# Side-chain swaps in a minibinder against YesS

The target was the HTH-type transcriptional regulator YesS from Microbacterium.

Target sequence: MENWATYANPARVFADLTIACLGAGEYRGSHEGFRGRQLRSHAAVVISEGSGWYSSPLTGDVRVESPALIWLFPGVAHGYGPHRTGWTEHWILFSGVATRALDELGAWRRAAPVAQLGRIPDSLPTTFERLRAALADGSSIGALRPSAESYAWIAELATMVMPDSAPDLIDAFMRGASRQVSMETRAHELGMSVAQLRTATVAATGLTPLQLLIEARLARAQSLLVETDLEVSVIAQQVGFDDPSYFSRQFTQRLGSPPSQFRREQRRMPTPTDGHE

Starting minibinder: MDLDKLTLKELADLEVKSYKKAEKGEKSEPSYQDIIDHLFSKKDKDSIILAYHFDFMPGTSILLR

Modelled complex:
């Protein structure tokens, strides 16, 4: 396998209506890795060989053993890298309005962005061969293939790692974070008392249910601040805060800067083309 | 420094240099983030593609160096 990376600037219509593929690549080797990095886009990173590490404020340090999948989210700080023996990674960068639907449908778990694959997907070599060829095409209609290939790849990965067995309590709790309902209601929907929910969340994360709720909402807000031009007050409401002033204080306390300043510092977000070559 | 007068190669070399300073805790002007933001602002295909590269792989002038 040759190491390669190809990036694209697809027409805005893909980001506005579906998935925009912003790039893809494959890398075999070792490097120092990244810590505290933030992206303007989503990423899906498959590790097919070797081992390494992943880190974020929510997860702490996590060992990554192939075959594995790492999801990356816009605006959310993270790091990862191979151990000294190296690894093989296959990645796509993507954005678009469909990522909100994928997030809501449970395509990935923000609390557990590293997932173990039971095997390397049989489609991996052909998917990345097709992505490489499609991204090199450069025609205006040609951006359709990277969009479709990326969406199919995301769907395949999501179906491989989503458990059909027992629901993950923490993931189920965080998935409901944007709803403005009582903690009693949340606990009962999960089949437990508030006291049982508190015990379980503290045991699993070291955080109380309220602390975990705030963390989930702020992580979502970081992504919306990076990916959209929505007003800060609209973002606050969408992620589940009914008081924008409280949202701003929590965001500032957690992230070190107010939401509007965070957005300005992340102004490196991609500018979609409007069909202009 | 007037970033508008630099070529894409010069911007890429400057980004790598600025990123290496940031890794050591040193400040630079422009910062590597400033250079990435400038590349996004140019709106031409090659500048945007380079901006995406540095956003994902900061401090790497190309994947092969």
């Amino acid at each position: 396998m040759e190491n390669w990376a190809t990036y694209a600037n697809p027409a805005r219509v893909f980001a506005d209506l579906t998935i925009a593929c912003l790039g893809a690549g494959e890398y075999r080797g070792s490097h120092e890795g990244f810590r505290g990095r933030q992206l303007r886009s989503h990423a899906a990173v498959v590790i097919s060989e070797g081992s390494g590490w992943y880190s974020s404020p929510l997860t702490g340090d996590v060992r990554v053993e192939s075959p594995a999948l790492i999801w990356l989210f816009p605006g959310v700080a993270h790091g990862y890298g191979p151990h000294r023996t190296g690894w093989t990674e296959h990645w796509i960068l993507f954005s678009g309005v469909a990522t909100r639907a994928l997030d809501e449908l449970g395509a990935w778990r923000r609390a557990a962005p590293v997932a173990q694959l039971g095997r390397i997907p049989d489609s991996l070599p052909t998917t990345f061969e097709r992505l490489r060829a499609a991204l090199a095409d450069g025609s205006s209609i040609g951006a359709l293939r990277p969009s479709a290939e990326s969406y199919a790849w995301i769907a395949e990965l999501a179906t491989m790692v989503m458990p059909d067995s027992a629901p993950d309590l923490i993931d189920a709790f965080m998935r409901g974070a944007s709803r403005q309902v009582s903690m009693e209601t949340r606990a009962h929907e999960l089949g437990m008392s508030v006291a049982q929910l508190r015990t379980a969340t503290v045991a699993a994360t070291g955080l109380t249910p309220l602390q975990l709720l705030i963390e989930a909402r702020l992580a979502r807000a970081q992504s919306l601040l990076v990916e959209t031009d929505l007003e800060v007050s609209v973002i606050a409401q969408q992620v589940g805060f009914d008081d924008p002033s409280y949202f701003s204080r929590q965001f500032t306390q957690r992230l070190g800067s107010p939401p509007s300043q965070f957005r300005r510092e992340q102004r490196r977000m991609p500018t979609p083309t409007d069909g202009h070559e | 420094m007037d970033l508008d007068k630099l070529t894409l190669k010069e911007l890429a070399d400057l980004e790598v240099k600025s990123y290496k300073k940031a890794e050591k805790g040193e400040k630079s002007e422009p910062s590597y983030q400033d250079i990435i933001d400038h590349l996004f602002s140019k709106k031409d295909k090659d500048s945007i593609i380079l901006a995406y590269h540095f956003d994902f792989m900061p401090g790497t002038s190309i994947l092969l160096r």

The structures and binding effects described here, however plausible, were computed and not measured.

1. The first round tried P58I, in the loop after the binder's third helix, where the proline rested against target F34. The swap was a predicted setback for binding, and the starting design remained the running best. The variant could not be placed reliably on the target. Proline restricts the backbone, so it may have held the loop in a useful shape.

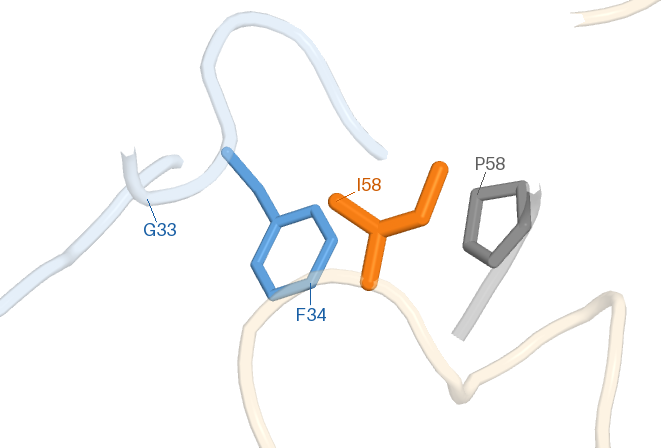
P58I laid onto the earlier pose near target G33 and F34, with the old side chain gray, the new one orange and target residues blue. Each close-up shows one of several predicted models, with close polar atoms joined by dashes; a bond that most other predictions lack is treated as absent in the text.

2. Y52R changed a helix 3 tyrosine that lay against target Y7, A8, N9 and L22. Following this swap, the binder was expected to bind more tightly, and it became the running best. The arginine still touched target Y7 and L22, and it added hydrogen bonds to N9 and the backbone of A8. Its long stem probably stood in for the ring while its tip reached polar partners.

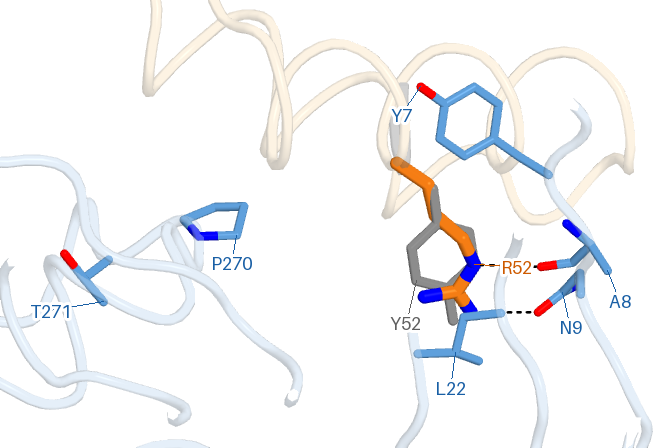
Y52R with target Y7, A8, N9 and L22.

3. F40Y/K43T/F56D/T60S altered two loop residues without steady target contacts and two phenylalanines. Binder F40, in helix 2, leaned on target R40. Binder F56, in helix 3, sat among target R37, L39, W91 and L93, with a backbone hydrogen bond to R37. The variant was dropped, with far worse predicted binding. No dependable binding mode emerged. A charge in that largely hydrophobic pocket was the likeliest cause, though the swaps were not separated.

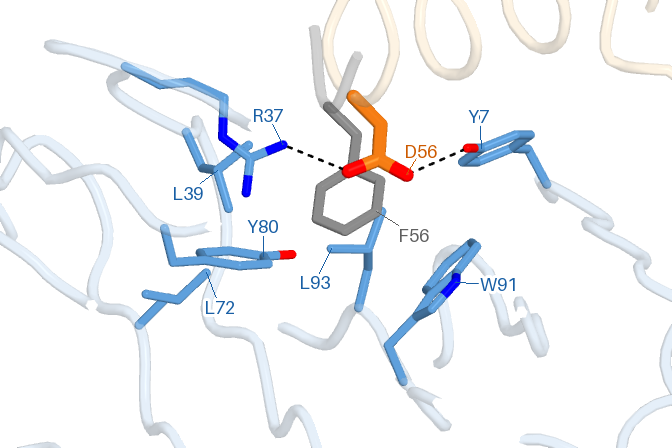
F56D with target R37, L39, W91 and L93 among its neighbours.

4. F56E changed the same pocket-filling phenylalanine on its own. The computed verdict was a large loss, and the running best stood. The binder no longer had a well-defined position on the target. Glutamate presumably could not replace the ring's packing against leucine and tryptophan, and its carboxylate would be costly to take out of water.

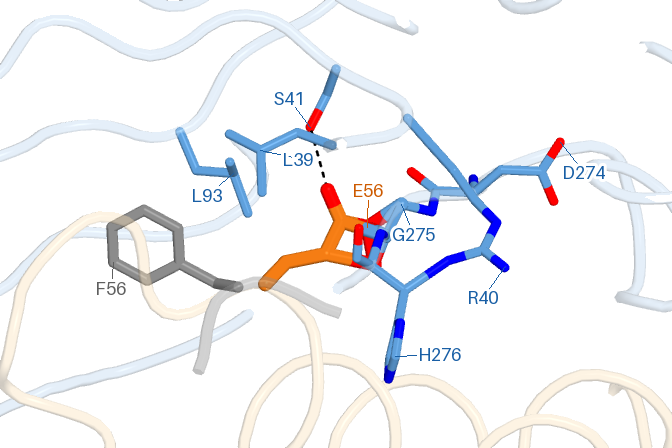
F56E with target L39, R40, S41 and L93.

5. P58W returned to the loop proline beside target F34. Introduced into the running best, it was a large setback for predicted binding and was discarded. The model offered no trustworthy pose from which to read contacts. Since isoleucine had also fared poorly, the loop may have needed proline's rigidity or lacked room for a bulkier residue.

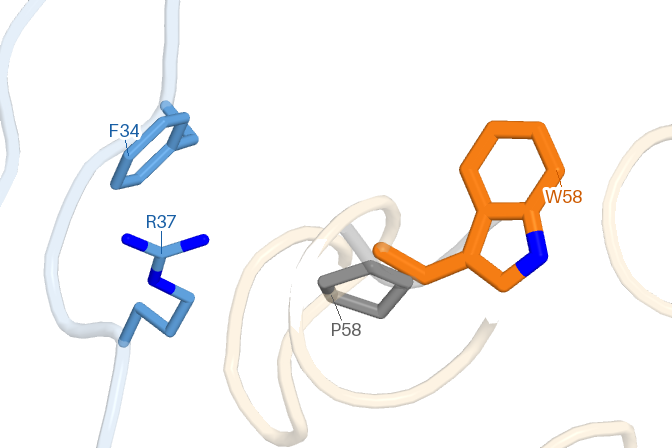
P58W with target F34 and R37.

6. Y19H/I48P/I49E/F56Y changed a helix 1 tyrosine that grazed target F34, along with three helix 3 residues: I48 against target N9, I49 against target Y7, and F56 in its pocket. With these swaps, the binder was expected to bind far less tightly, and none was kept. Its placement was uncertain. A proline within the helix, a charge against an aromatic ring and a hydroxyl in the pocket could each have contributed.

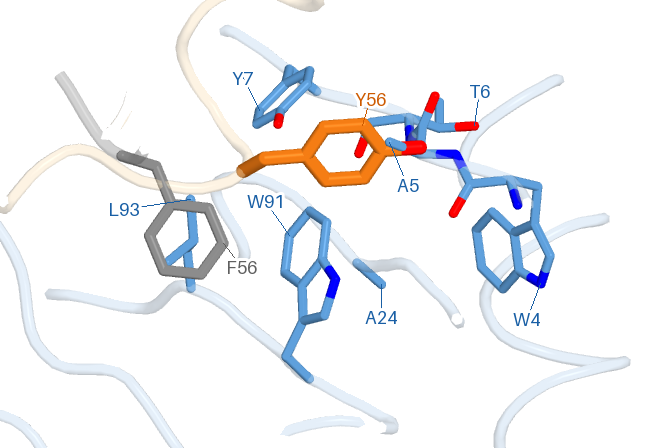
F56Y laid onto the earlier pose near target Y7, W91 and L93.

7. I49T changed only the helix 3 isoleucine that touched target Y7. This variant was set aside, as it was predicted to bind far worse. No convincing complex was found. Threonine branches like isoleucine but is smaller and polar, which suggested that hydrophobic cover for target Y7 mattered a good deal.

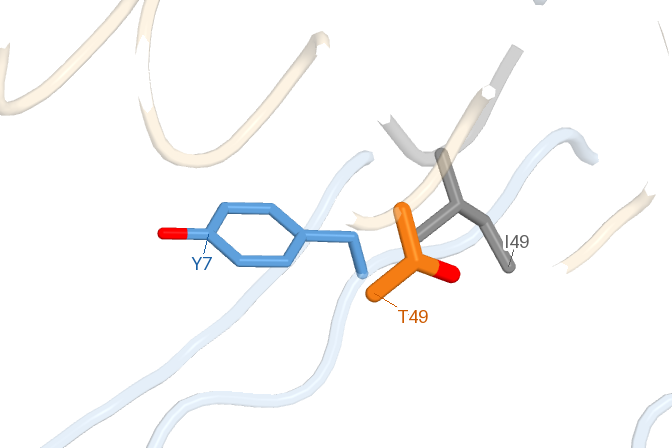
I49T with target Y7.

8. Next came Y19H/I48A/R52E/I62V. Binder Y19 brushed target F34, I48 met target N9, and the loop residue I62 touched target Y7. Binder R52 lay along target Y7 and L22 and hydrogen-bonded to A8 and N9. The predicted verdict was a large loss, leaving the running best unchanged. The pose was too uncertain to interpret. Glutamate cannot donate arginine's hydrogen bonds, making R52E a reasonable suspect, but trimming the isoleucines may also have hurt.

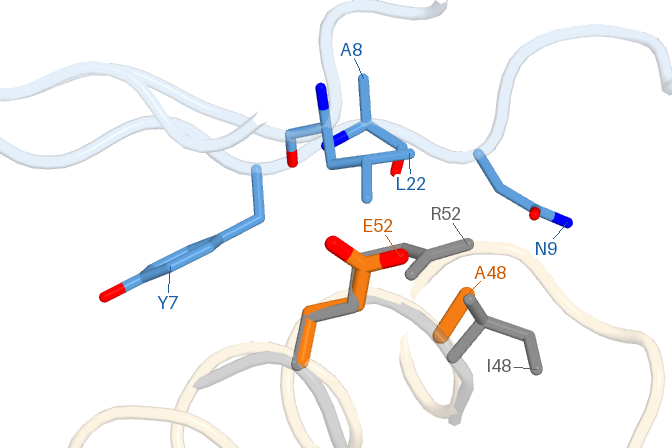
R52E and I48A laid onto the earlier pose near target Y7, A8, N9 and L22.

9. K45H/D55E made two changes in helix 3. Binder K45 had no consistent partner, while D55 touched target R40 and hydrogen-bonded to its backbone. The pair was a predicted improvement for binding and was carried forward. E55 kept those contacts, formed a salt bridge with target R40 and reached L39, whereas H45 only grazed target N9. The pose shifted: binder D37 traded its contact with target R268 for a salt bridge to R267, and binder R52 lost its hydrogen bond to target N9. Glutamate's extra reach was a plausible explanation, although it was not tested alone.

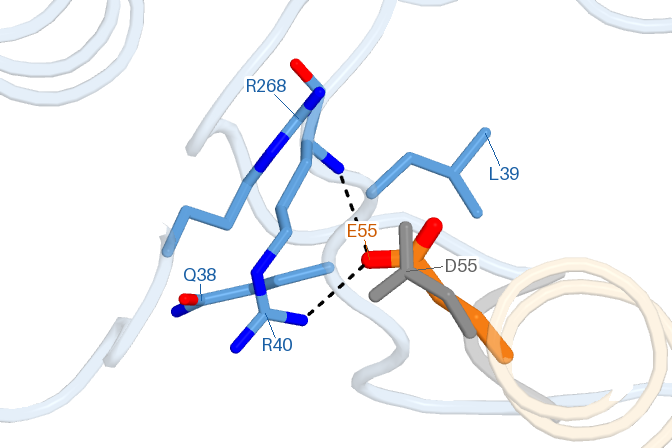
D55E with target Q38, L39, R40 and R268.

10. F40E/E55W/F56M/M57Q replaced two binder residues that engaged target R40, namely F40 and E55, together with the pocket residue F56 and a loop methionine that lightly touched target Y7 and F34. After these swaps, modelled binding was far weaker, and the running best stayed. The variant found no reliable seat on the target. Giving up both the salt-bridging glutamate and the pocket's aromatic ring probably removed too much of the interface.

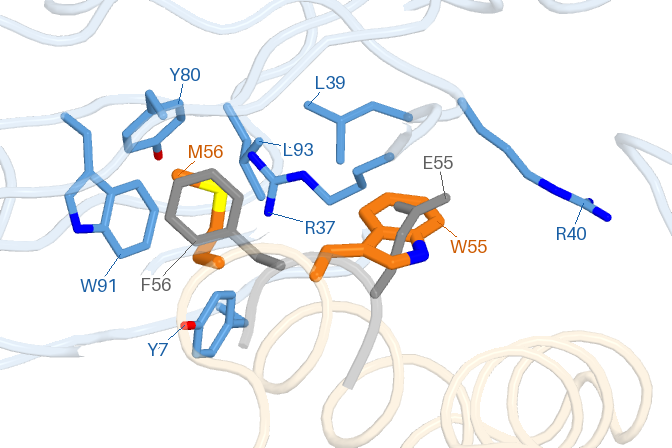
F56M and E55W with target R37, L39, R40, W91 and L93.

11. In D34T/F40I/I49L/R52L, only D34, in helix 2, had lacked a steady contact. Binder F40 met target R40, I49 met target Y7 and A8, and R52 engaged target Y7, L22 and the A8 backbone. The variant was dropped for far worse predicted binding. I40 now lay against target M269 and P270, L49 against Y7, A8 and N9, and L52 against Y7 and M269. Binder I48 also reached target M269. The new packing apparently did not make up for the lost contacts with target R40 and L22 and the missing hydrogen bond to A8, though no single swap could be blamed.

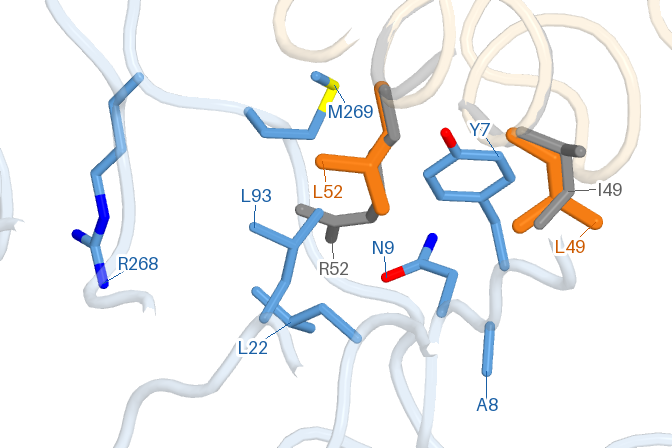
R52L and I49L with target Y7, A8, N9, L22 and M269.

12. Y19H/F56Y/P58D/I62L changed the binder's two neighbours of target F34 at positions 19 and 58, the pocket phenylalanine, and I62, which by then had no regular contact. The computed verdict was a large loss, and nothing was retained. No pose could be assigned with confidence. Positions 56 and 58 had each been sensitive to single swaps, so either could have been responsible.

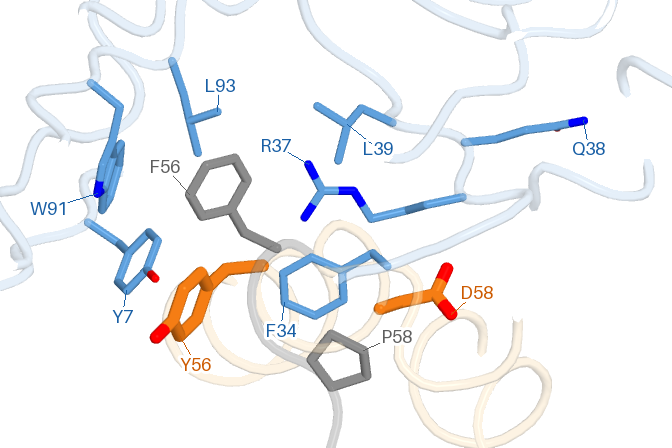
F56Y and P58D laid onto the earlier pose near target F34, R37, L39, W91 and L93.

13. H53K replaced a helix 3 histidine that rested on target Y7. In this binder it was a neutral change for predicted binding, so the running best stood. Lysine touched the same tyrosine. The pose shifted, with binder I49 gaining contact with target N9 and binder D37 losing its salt bridge to target R267. The lysine's aliphatic stem seemed to serve about as well as the ring.

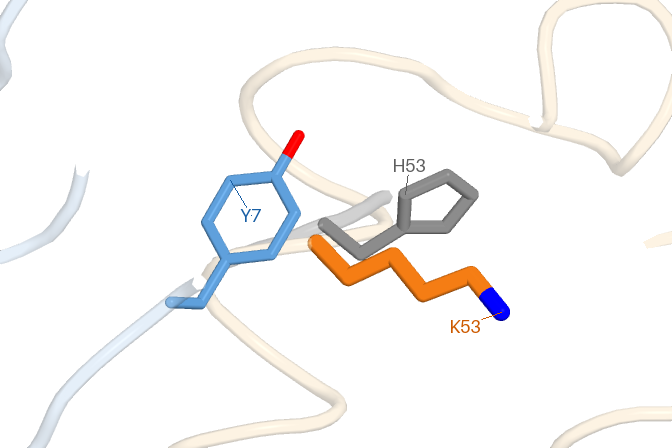
H53K with target Y7.

14. K43G/H53K/M57E/L64G combined that swap beside target Y7 with three loop changes. Binder K43 had skimmed target M269, M57 had skimmed target Y7 and F34, and L64 had no lasting contact. Following these swaps, the binder was predicted to bind more tightly and became the running best. E57 lay against target Y7 and hydrogen-bonded to it, K53 stayed on that ring, and binder F56 now reached it too. G43 grazed target P270, G64 remained free, and I49 gained target N9. Binder D37 let go of target R267, and P58 of target F34. Closer engagement of Y7 through E57 was an attractive explanation, given that H53K alone had been neutral, but the glycines or the combination may have mattered.

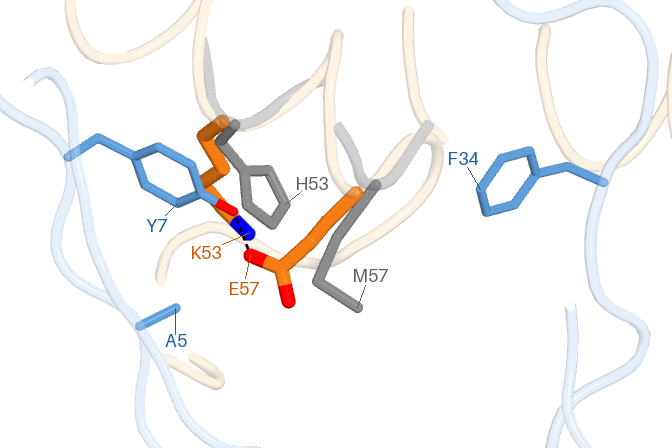
M57E and H53K with target A5, Y7 and F34.

15. I48M/L63F changed the helix 3 isoleucine against target N9 and a tail leucine with no stable partner. The variant brought neither gain nor loss in predicted binding and was not adopted. M48 still touched target N9, and F63 found no steady contact. Binder R52 regained its hydrogen bond to target N9, while I49 lost touch with that residue. Position 48 appeared to tolerate another hydrophobic side chain of similar size.

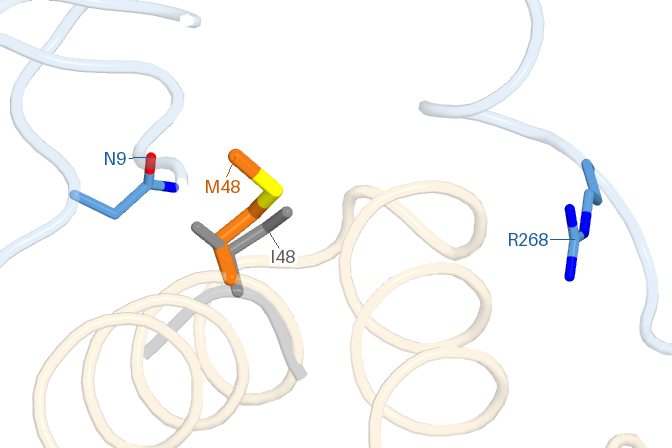
I48M with target N9 and R268.

16. S41D/I48M/R52K/E55A changed a helix 2 serine that brushed target R268 and the isoleucine beside target N9. It also replaced R52, which engaged target Y7, A8 and L22, and E55, which engaged target L39 and R40. The predicted verdict was a loss, and the running best stayed. D41 settled against target R268, while M48 only grazed N9. K52 touched target Y7 and hydrogen-bonded to N9 and the A8 backbone, but missed L22. A55 merely brushed target R37 and L39. Binder H45 gained a backbone hydrogen bond to target N9, and P58 returned to target F34. Losing the salt bridge and hydrogen bond to target R40 probably outweighed these additions, although E55A was not isolated.

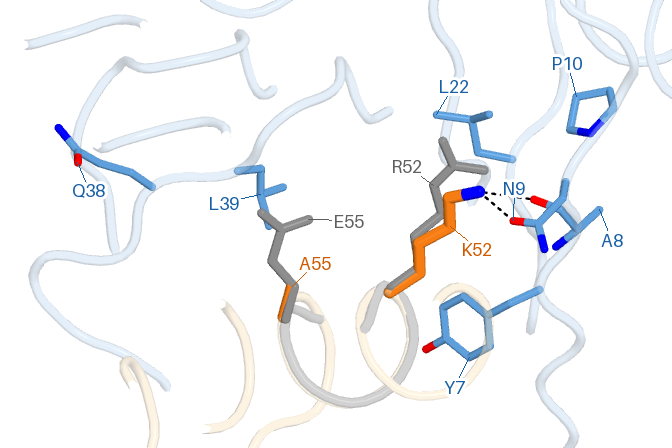
R52K and E55A with target Y7, A8, N9, L22 and L39.

The best design overall came from round 14 and carried K43G/K45H/Y52R/H53K/D55E/M57E/L64G. It was predicted to bind far better than the start, with a confidently modelled interface.

Final sequence: MDLDKLTLKELADLEVKSYKKAEKGEKSEPSYQDIIDHLFSKGDHDSIILARKFEFEPGTSILGR

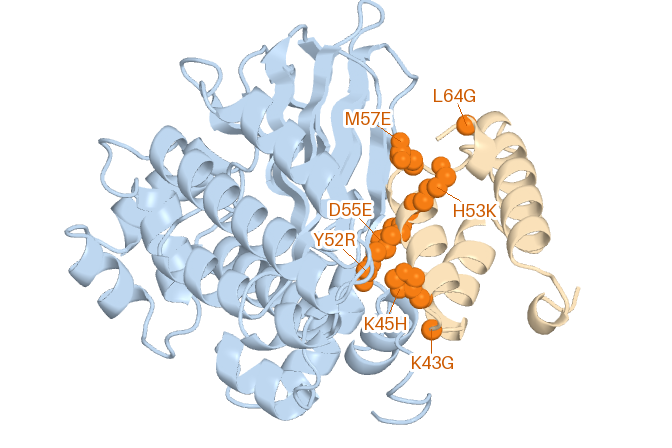
The final complex, with the target pale blue, the binder pale orange and the side chains that differ from the start as orange spheres.

Against YesS, the predictions favored an interface carried by helix 3. They preferred phenylalanine at binder position 56, among target Y7, R37, L39, W91 and L93, and isoleucine at 49, against target Y7, A8 and N9. Around these, they favored long polar side chains that could both pack and hydrogen-bond: arginine at 52 for target L22 and the A8 backbone, glutamate at 55 for target R40, and glutamate at 57 for target Y7. Of those three, only the arginine was tested alone. Helix 2 lent support, with D37 forming salt bridges to target R40 and R268 and F40 resting against both. Position 53 accepted histidine or lysine, and 48 appeared to accept isoleucine or methionine.

The clearest things to avoid, by these predictions, were an acid at binder position 56, a small polar residue at 49 and a bulky replacement for P58. Variants with no hydrogen-bond donor at 52 or no acid at 55 also fared worse, though always in company with other swaps.